Interviewer: The target is a zinc-finger domain-containing protein from Rubrobacter tropicus.

Target sequence: MFDREIFKAVVGEIDDTREVEKLGCDDCFERVDGFIEAELSGLNASEAMPLVHEHLYICGECRDEFGALLEALRAVEDPSSPVPEVLDRLWRRVTPSYAR

Starting antibody Fv, with VH and VL each numbered sequentially: VH: EVQLQQSGTVLARPGASVKMSCEASGYTFTDYYIHWVKQRPGQGLEWIGAIDPENGKASYIQKFKGKAKLTAVTSTTSVYMELSSLTNEDSAVYYCTLDTSGPTFAYWGQGTLVTVSA VL: EIVLTQSPVTLSVTPGDSVSLSCRASRDVESFLHWFQQTSHESPRLLIKYASTLASGIPSRFSGSGSGTDFTLSINSVETEDFGMYFCQQTEDEPLTFGGGTKLEIK

The predicted pose of the binder on its target:
């Protein structure tokens, strides 16, 4: 069973080096599938994988690639499925108005 | 270490404009967004808006559109806020704060007190 | 706009007491809820990020809990330096909003 609190604790310990450690673009994109899967599984992906969130939040190039990936995923989903709505929410979290 | 140093106290008349500064140091200036927050005496905190120093794009809460203007100057690693058409309601402490992720606000300037009086 | 309602407005306690401060959101903010302390004449200080994660340098007597719309900041054994204002903030949706605050004062 995927335990949200256990997942957050493990990811937090790995990523918590006093906020000076950041993912590079390649490292971020290697983890983006897990980021999306976490949200689709009902977790808060931003809380569970904070370094991925932070990189997508500040890096416009990686965010553009992420957006293209989300668009592709939306295109293969049934419009009545909840998946497109979940992906839209994930997109808005990394794309604040002052970053657009 | 990350620091945000704000300009000093401003005394202004109604109808005037003021421009205050927030000088950043201890990190790469264009990597993160800078937000501004208003606090009237004995009151809570009100988010004004934010600026991306990399490209100068800013966003504002509706009530501050036309009231506040944010600009960034990379050569001095500084963000400025100009408040126009001042009234007594603009008398407050104004903070700049650094958005390092997500957003989370771990670093704040010391605040700039603006007093508007006739 | 998401409204955050903090209660109580004022909490009077003796050092050594344990207290809980409430923040309720008008809409689901998931875990995008943060807590700040502000002592007189100082800038806000981040205490808790994402509802329950202790910010760097914050003593372990502070803890946060909750998700969705109902959040709690707990202080185990209040110390004299803890007196002041406490604000919650949500960052789930713009505009970013703060609660009205709780004043923690000495009895």
């Amino acid at each position: 069973m995927f335990d949200r609190e256990i997942f957050k604790a493990v990811v937090g310990e790995i990523d918590d080096t006093r906020e000076v450690e950041k993912l590079g673009c390649d490292d971020c994109f290697e983890r983006v599938d897990g980021f999306i899967e976490a949200e689709l599984s009902g977790l808060n992906a931003s809380e569970a994988m904070p370094l991925v969130h932070e990189h997508l939040y500040i890096c416009g190039e990686c965010r553009d690639e992420f957006g293209a990936l989300l668009e592709a995923l939306r295109a293969v989903e049934d419009p009545s499925s909840p998946v497109p709505e979940v992906l839209d929410r994930l997109w808005r979290r990394v794309t604040p108005s002052y970053a657009r | 270490e990350v620091q945000l140093q704000q300009s000093g106290t401003v005394l202004a008349r109604p109808g005037a404009s003021v421009k205050m500064s927030c000088e950043a140091s201890g990190y790469t200036f264009t990597d993160y967004y800078i937000h501004w927050v208003k606090q009237r005496p004995g009151q809570g905190l009100e988010w004004i808006g934010a600026i991306d120093p990399e490209n100068g794009k800013a966003s504002y809460i509706q009530k501050f559109k036309g009231k506040a203007k944010l600009t960034a100057v990379t050569s001095t690693t500084s963000v400025y806020m100009e408040l126009s058409s001042l009234t007594n309601e603009d008398s407050a402490v104004y903070y700049c704060t650094l958005d390092t992720s997500g957003p989370t606000f771990a670093y704040w300037g010391q605040g700039t007190l603006v007093t508007v009086s006739a | 706009e998401i409204v955050l309602t903090q209660s109580p407005v004022t909490l009077s306690v003796t050092p050594g007491d344990s207290v809980s401060l409430s923040c309720r959101a008008s809409r689901d903010v998931e875990s995008f809820l943060h807590w700040f302390q502000q002592t007189s004449h100082e800038s806000p200080r981040l205490l808790i990020k994402y509802a329950s994660t202790l910010a760097s340098g914050i003593p372990s007597r502070f803890s946060g809990s909750g998700s969705g719309t109902d959040f709690t900041l707990s202080i185990n054994s209040v110390e004299t330096e803890d007196f002041g204002m406490y604000f919650c903030q949500q960052t789930e949706d713009e505009p970013l909003t703060f609660g009205g605050g709780t004043k923690l004062e000495i009895k």

Every structure and binding outcome here comes from computation, and nothing has been measured.

Where does the mutant VH Y33E stand relative to the starting design?

Designer: Far behind it, by prediction. VH Tyr33, in CDR-H1, lies against target Tyr57, Tyr98 and Ala99 and hydrogen-bonds to the Tyr57 backbone. With glutamate there, the antibody has no reliable placement on the target. A charged carboxylate is probably a poor substitute for a ring among aromatic neighbours. The starting sequence remains the working design.

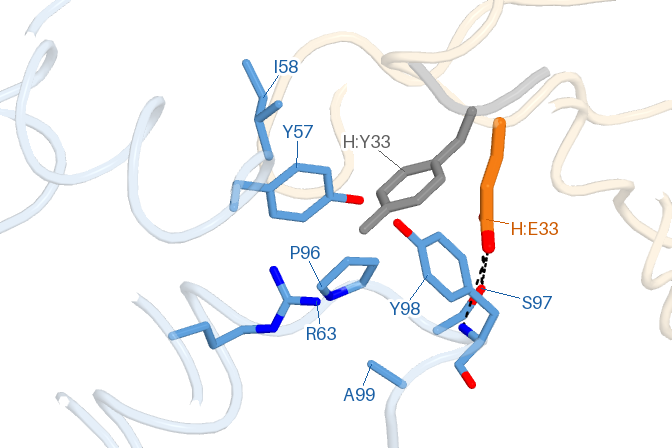
VH Y33E near target Tyr57, Tyr98 and Ala99, with the old side chain gray, the new one orange and target residues blue. Throughout, dashed lines are the polar contacts of just the one model drawn; the discussion ignores those that don't recur across predictions.

Interviewer: What is VH A50S with VL S52G/S56Y likely to do to binding?

Designer: Likely diminish it greatly. VH Ala50, in CDR-H2, rests against target Tyr98, while the two CDR-L2 serines make no consistent contact. The mutant's binding position is uncertain. A hydroxyl may be unwelcome beside that ring, but the edits cannot be judged separately, and none is kept.

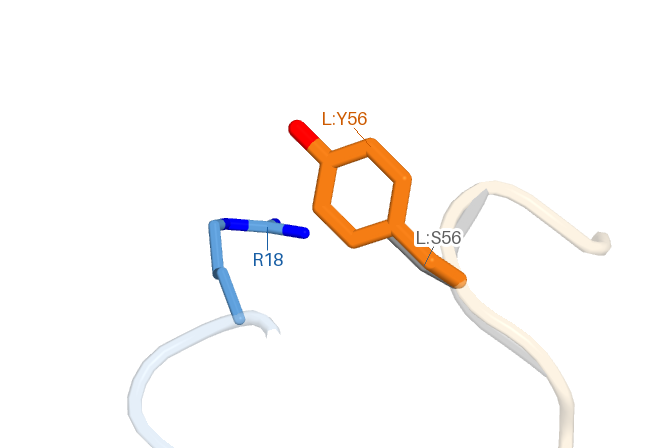
VL S56Y near target Arg18, overlaid on the working design's pose.

Interviewer: Does VH P103Y/Y107E with VL S31Q strengthen binding?

Designer: No, predicted binding gets much weaker. In CDR-H3, VH Pro103 grazes target Tyr57 and Tyr98, and VH Tyr107 has no lasting contact. VL Ser31, in CDR-L1, just reaches target Asn44. No dependable complex emerges, and such light contacts hardly explain why. Losing the rigid proline might alter the loop's shape.

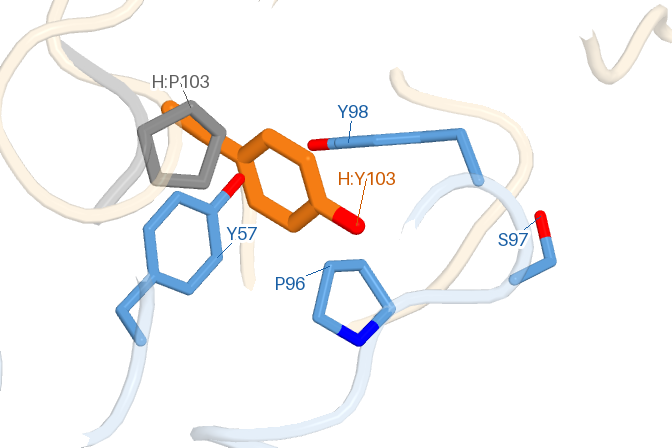
VH P103Y near target Tyr57 and Tyr98, superimposed on the working design's pose.

Interviewer: What is your best estimate for VH S101Y/P103F with VL T53E?

Designer: It weakens binding sharply, by this estimate. VH Ser101 sits against target Glu54, VH Pro103 skims target Tyr57 and Tyr98, and VL Thr53, in CDR-L2, has no regular partner. The mutant finds no convincing pose. Two new rings could crowd CDR-H3 against the target helix, though the VL edit may also contribute.

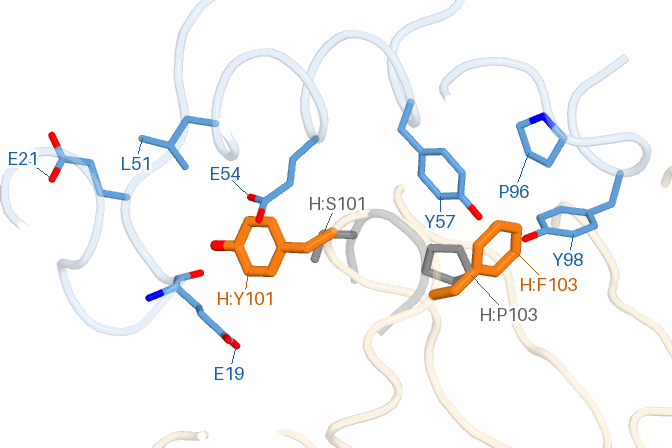
VH S101Y/P103F near target Glu54, Tyr57 and Tyr98, overlaid on the working design's pose.

Interviewer: Is VH D99K with VL Y50L favourable or unfavourable?

Designer: Strongly unfavourable in the prediction. VH Asp99, in CDR-H3, hydrogen-bonds to target Tyr57 and Tyr98, and VL Tyr50, in CDR-L2, brushes target Glu47 and His53. The mutant cannot be placed with confidence. Lysine cannot accept hydrogen bonds as aspartate does, but a VL ring is removed too, so the cause stays open.

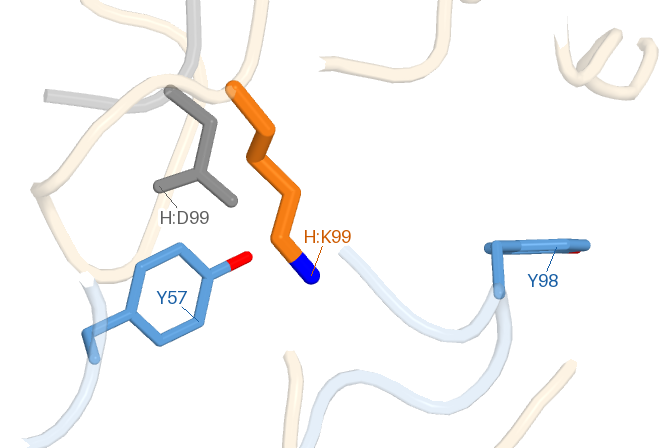
VH D99K beside target Tyr57 and Tyr98.

Interviewer: Is binding enhanced by VH S59G with VL S31D/F32I?

Designer: No, it is predicted to be greatly diminished. VH Ser59, in CDR-H2, hydrogen-bonds to target Ser97 and touches target Tyr98. VL Phe32, in CDR-L1, leans on target Arg93, and VL Ser31 is at the edge of target Asn44. The new pose is unresolved. Giving up both a hydroxyl and a ring that suits arginine's flat face plausibly costs too much.

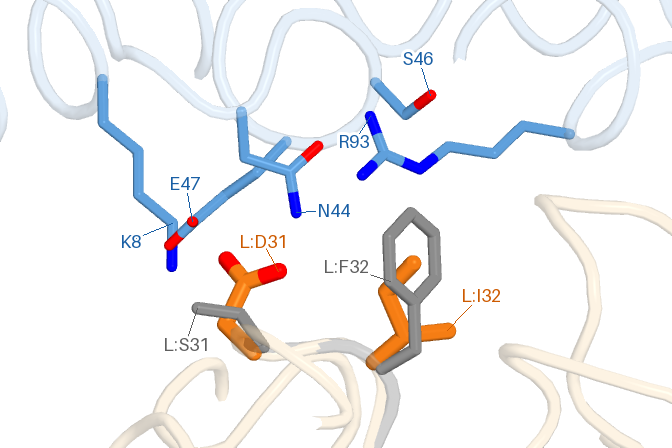
VL S31D/F32I near target Asn44 and Arg93, laid over the working design's pose.

Interviewer: Where does VH Y33F/D52N stand relative to the working design?

Designer: Ahead of it, by prediction. VH Phe33 keeps the packing on target Tyr57, Tyr98 and Ala99 without the old hydrogen bond, which suggests that the ring matters more than the hydroxyl. In CDR-H2, VH Asp52 only skirts target Tyr98, and neutral asparagine is similarly light on Tyr98 and Ala99. Elsewhere, the VL Glu92 backbone gains a hydrogen bond to target Arg92, while VH Asp99 loses its bond to target Tyr98. Neither edit can take sole credit, and both enter the working design.

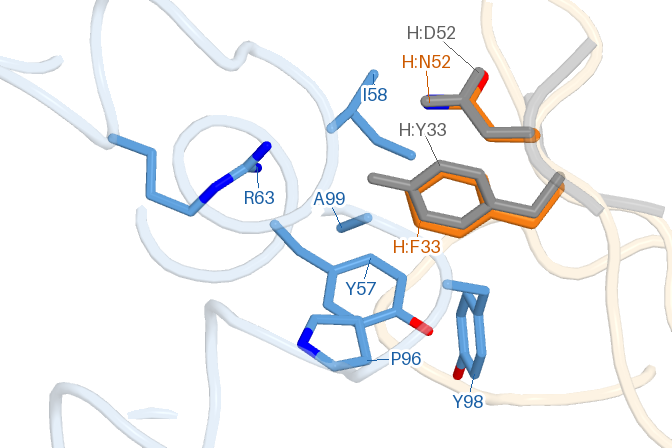
VH Y33F/D52N beside target Tyr57, Tyr98 and Ala99.

Interviewer: What is VH D99E likely to do?

Designer: Likely diminish binding a great deal. VH Asp99 touches and hydrogen-bonds to target Tyr57, and the longer glutamate does both with Tyr57 and Tyr98. The contacts look richer, so they don't account for the result. Aspartate stays.

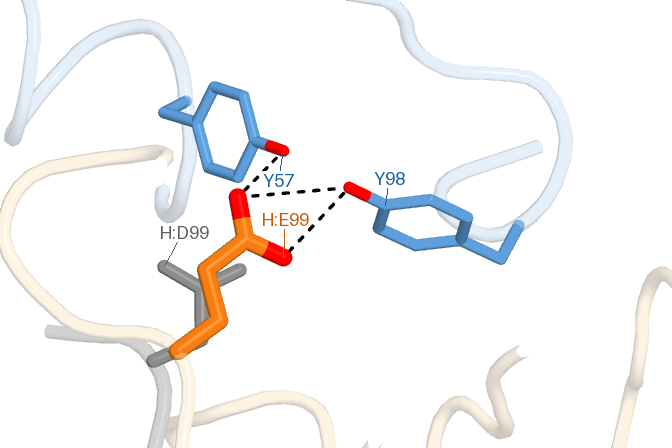
VH D99E beside target Tyr57 and Tyr98.

Interviewer: Does VH S101H strengthen binding?

Designer: No, predicted binding stays about the same. Serine simply rests on target Glu54, whereas histidine also hydrogen-bonds to it and reaches target Ile58. An imidazole is a reasonable partner for a carboxylate, but the new bond may only replace bonds to water. The edit is not carried forward.

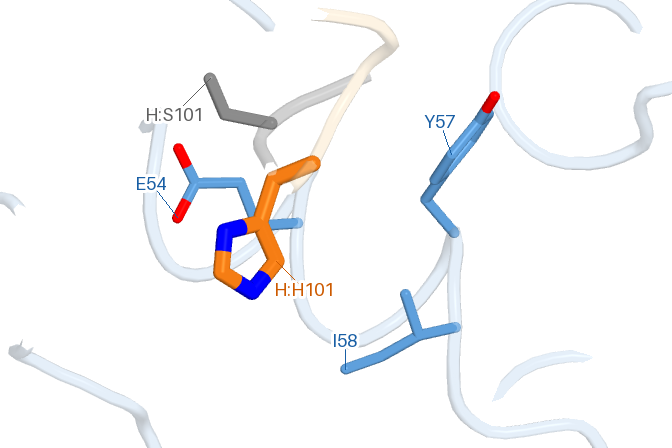
VH S101H beside target Glu54 and Ile58.

Interviewer: Would you estimate that VL S31T strengthens, weakens or preserves binding?

Designer: Preserves it, by this estimate. Serine makes only glancing contact with target Asn44 and Glu47, and threonine hydrogen-bonds to both. A small hydroxyl side chain seems to suit this polar patch, yet the added bonds bring no clear advantage. The working design keeps serine.

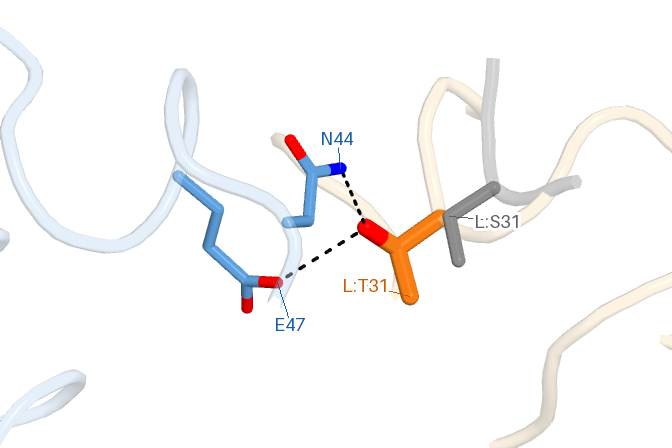
VL S31T beside target Asn44 and Glu47.

Interviewer: Is VL S31I/Y50I/E94K favourable or unfavourable?

Designer: Very unfavourable, as modelled. VL Glu94, in CDR-L3, hydrogen-bonds to the side chain and backbone of target Ser97. VL Tyr50 lies on target Glu47, and VL Ser31 is just within reach of target Asn44 and Glu47. The mutant has no trustworthy pose. Lysine removes a hydrogen-bond acceptor, and the isoleucines offer polar neighbours only hydrocarbon, so any of these edits could be responsible.

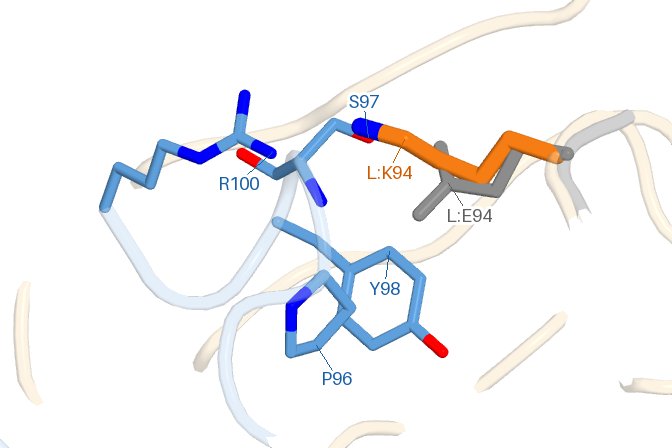
VL E94K near target Ser97 and Arg100, overlaid on the working design's pose.

Interviewer: Is binding enhanced by VH G102Y with VL S52G?

Designer: No, the prediction has it heavily diminished. VH Gly102, in CDR-H3, hydrogen-bonds through its backbone to target His53, while VL Ser52 has no stable contact. The mutant doesn't settle into a clear position. So close an approach may leave no room for tyrosine, although the VL edit, present in an earlier setback too, cannot be excluded.

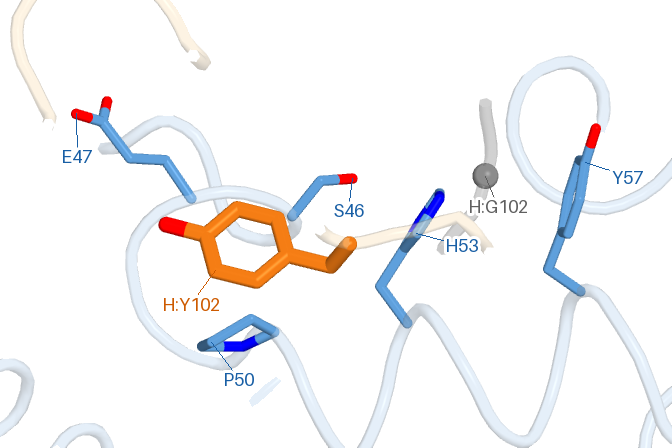
VH G102Y near target Pro50, His53 and Tyr57, superimposed on the working design's pose.

Interviewer: Where does VH Y32K/D99R with VL F32E stand against the working design?

Designer: Ahead in the prediction, and the pose shifts. VH Tyr32, in CDR-H1, packs on target Ile58; lysine instead lies on target Val20 and hydrogen-bonds to the target Glu21 backbone. VH Arg99 still touches target Tyr57, but trades aspartate's bond to it for one to target His53 and a salt bridge with target Glu54. VL Phe32 rests on target Asn44, Ser46 and Arg93; glutamate hydrogen-bonds to Asn44 and forms a salt bridge with Arg93.

Around them, VH Tyr27 meets target Val20, VH Phe33 moves from target Ala99 to Pro96, and VH Asn52 bonds to target Tyr98, which VH His35 and Trp47 leave. Better charge matching is a plausible reason for the gain, but the earlier setback involving VH D99K cautions against crediting a positive charge alone. All three edits join the working design.

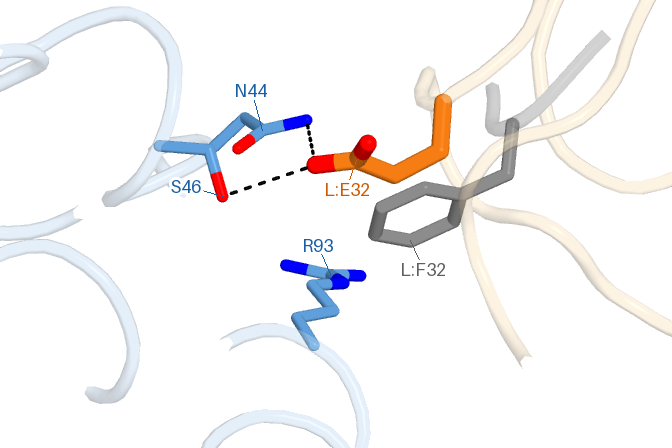
VL F32E beside target Asn44, Ser46 and Arg93.

Interviewer: What is VH Y107R likely to do?

Designer: Likely enhance binding. In the shifted pose, VH Tyr107 lies against target Glu19. Arginine keeps that contact and adds a salt bridge, though VL Ser52 loses a hydrogen bond to target Lys8. As this is a lone edit, the gain belongs to it, probably through the charge pairing. It goes into the working design.

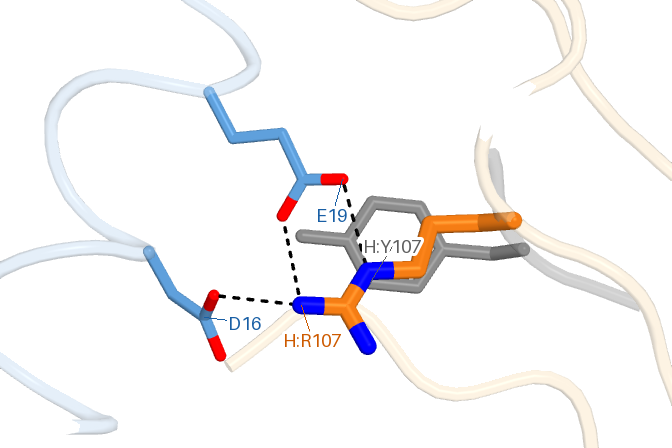
VH Y107R near target Asp16 and Glu19.

Interviewer: Does VH D31K strengthen binding?

Designer: No, computed binding gets far weaker. VH Asp31, in CDR-H1, sits against target Lys22 and forms a salt bridge with it. With lysine, no credible pose is found, presumably because attraction turns to repulsion. This stretch of the target is largely acidic, but the immediate partner appears to count most.

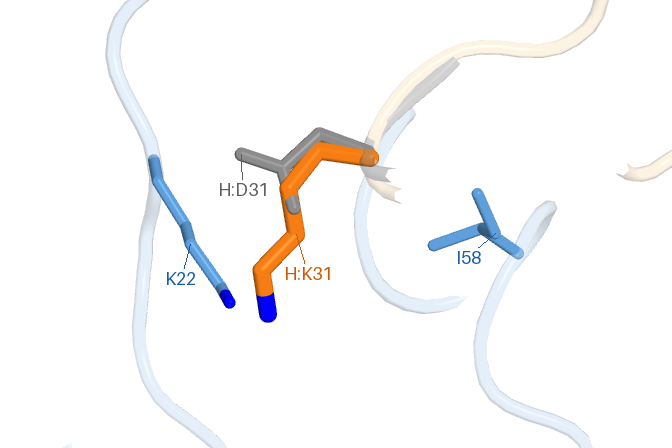
VH D31K near target Lys22 and Ile58, laid over the working design's pose.

Interviewer: What is your estimate for VH F33L with VL Y50R?

Designer: It weakens binding substantially, by this estimate. VH Phe33 contacts target Tyr57, Ile58, Pro96 and Tyr98, and leucine keeps all but Tyr98. VL Tyr50 covers target Asn44, Ser46 and Glu47, while arginine touches only Glu47, with no salt bridge. VH Thr100 and Ser101 also let go of target Glu19. VH Tyr27 leaves target Val20 for Glu19, which bonds to the VH Thr28 backbone and comes near the like-charged VH Asp31. Both lost rings may matter, and both stay in the working design.

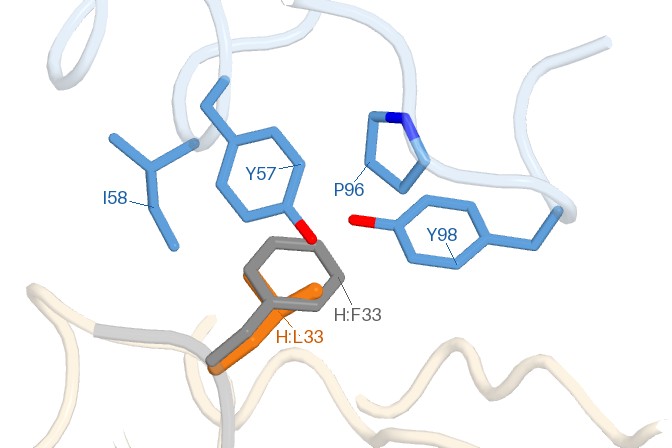
VH F33L beside target Tyr57, Ile58, Pro96 and Tyr98.

Interviewer: Is VH G26F/S59T with VL T91Y favourable or unfavourable?

Designer: Markedly unfavourable, by prediction. VH Ser59 hydrogen-bonds to the backbone of target Ser97 and Tyr98. VH Gly26, in CDR-H1, grazes target Val20, and VL Thr91, in CDR-L3, grazes target Arg93. The mutant's placement is unreliable. Every edit adds bulk, so crowding is possible, but the contacts don't identify a culprit.

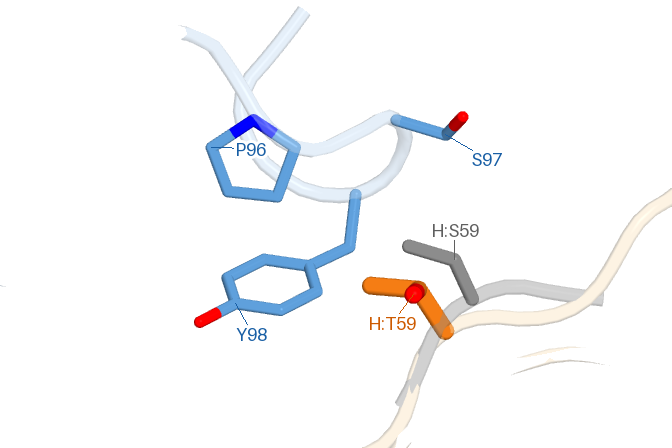
VH S59T near target Pro96, Ser97 and Tyr98, overlaid on the working design's pose.

Interviewer: Which design comes out best overall?

Designer: The one carrying VH Y32K/Y33F/D52N/D99R/Y107R and VL F32E. It is predicted to bind far better than the start, with a confidently modelled interface.

Its sequence: VH: EVQLQQSGTVLARPGASVKMSCEASGYTFTDKFIHWVKQRPGQGLEWIGAINPENGKASYIQKFKGKAKLTAVTSTTSVYMELSSLTNEDSAVYYCTLRTSGPTFARWGQGTLVTVSA VL: EIVLTQSPVTLSVTPGDSVSLSCRASRDVESELHWFQQTSHESPRLLIKYASTLASGIPSRFSGSGSGTDFTLSINSVETEDFGMYFCQQTEDEPLTFGGGTKLEIK

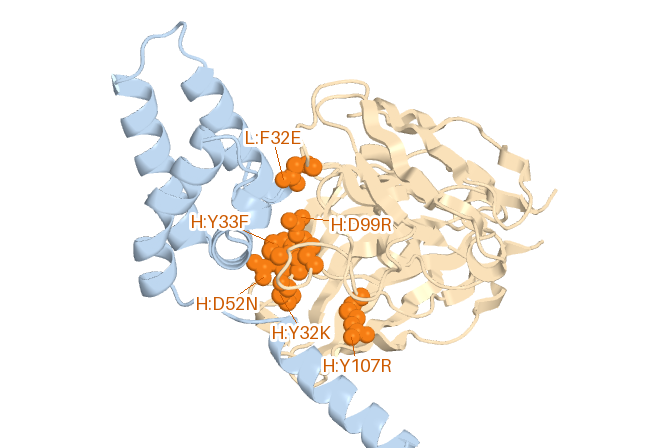
The final complex, with the target pale blue, the antibody pale orange and side chains that differ from the start as orange spheres.

Interviewer: What does this target want from a binder?

Designer: The predictions favour an aromatic anchor surrounded by locally matched charges. The anchor is VH Phe33, against target Tyr57, Ile58, Pro96 and Tyr98. Positive side chains suit the acidic sites: VH Arg107 at target Glu19, and VH Lys32 and Arg99 at target Glu54. Carboxylates suit the basic ones: VH Asp31 at target Lys22, and VL Glu30, Glu32, Glu92 and Asp93 across target Arg89, Arg92, Arg93 and Arg100.

They also favour keeping the hydrogen bonds from VH Asn52, VH Ser59 and VL Glu94 to the target's Ser97 and Tyr98 stretch, and the VL Tyr50 ring over target Asn44, Ser46 and Glu47, though these positions are never tested alone.

The clearest things to avoid are glutamate at VH 33 or 99 and lysine at VH 31. Large rings at VH 101 to 103 are suspect, on the evidence of combined edits only. Extra hydrogen bonds, as with VH S101H and VL S31T, do not by themselves improve predicted binding.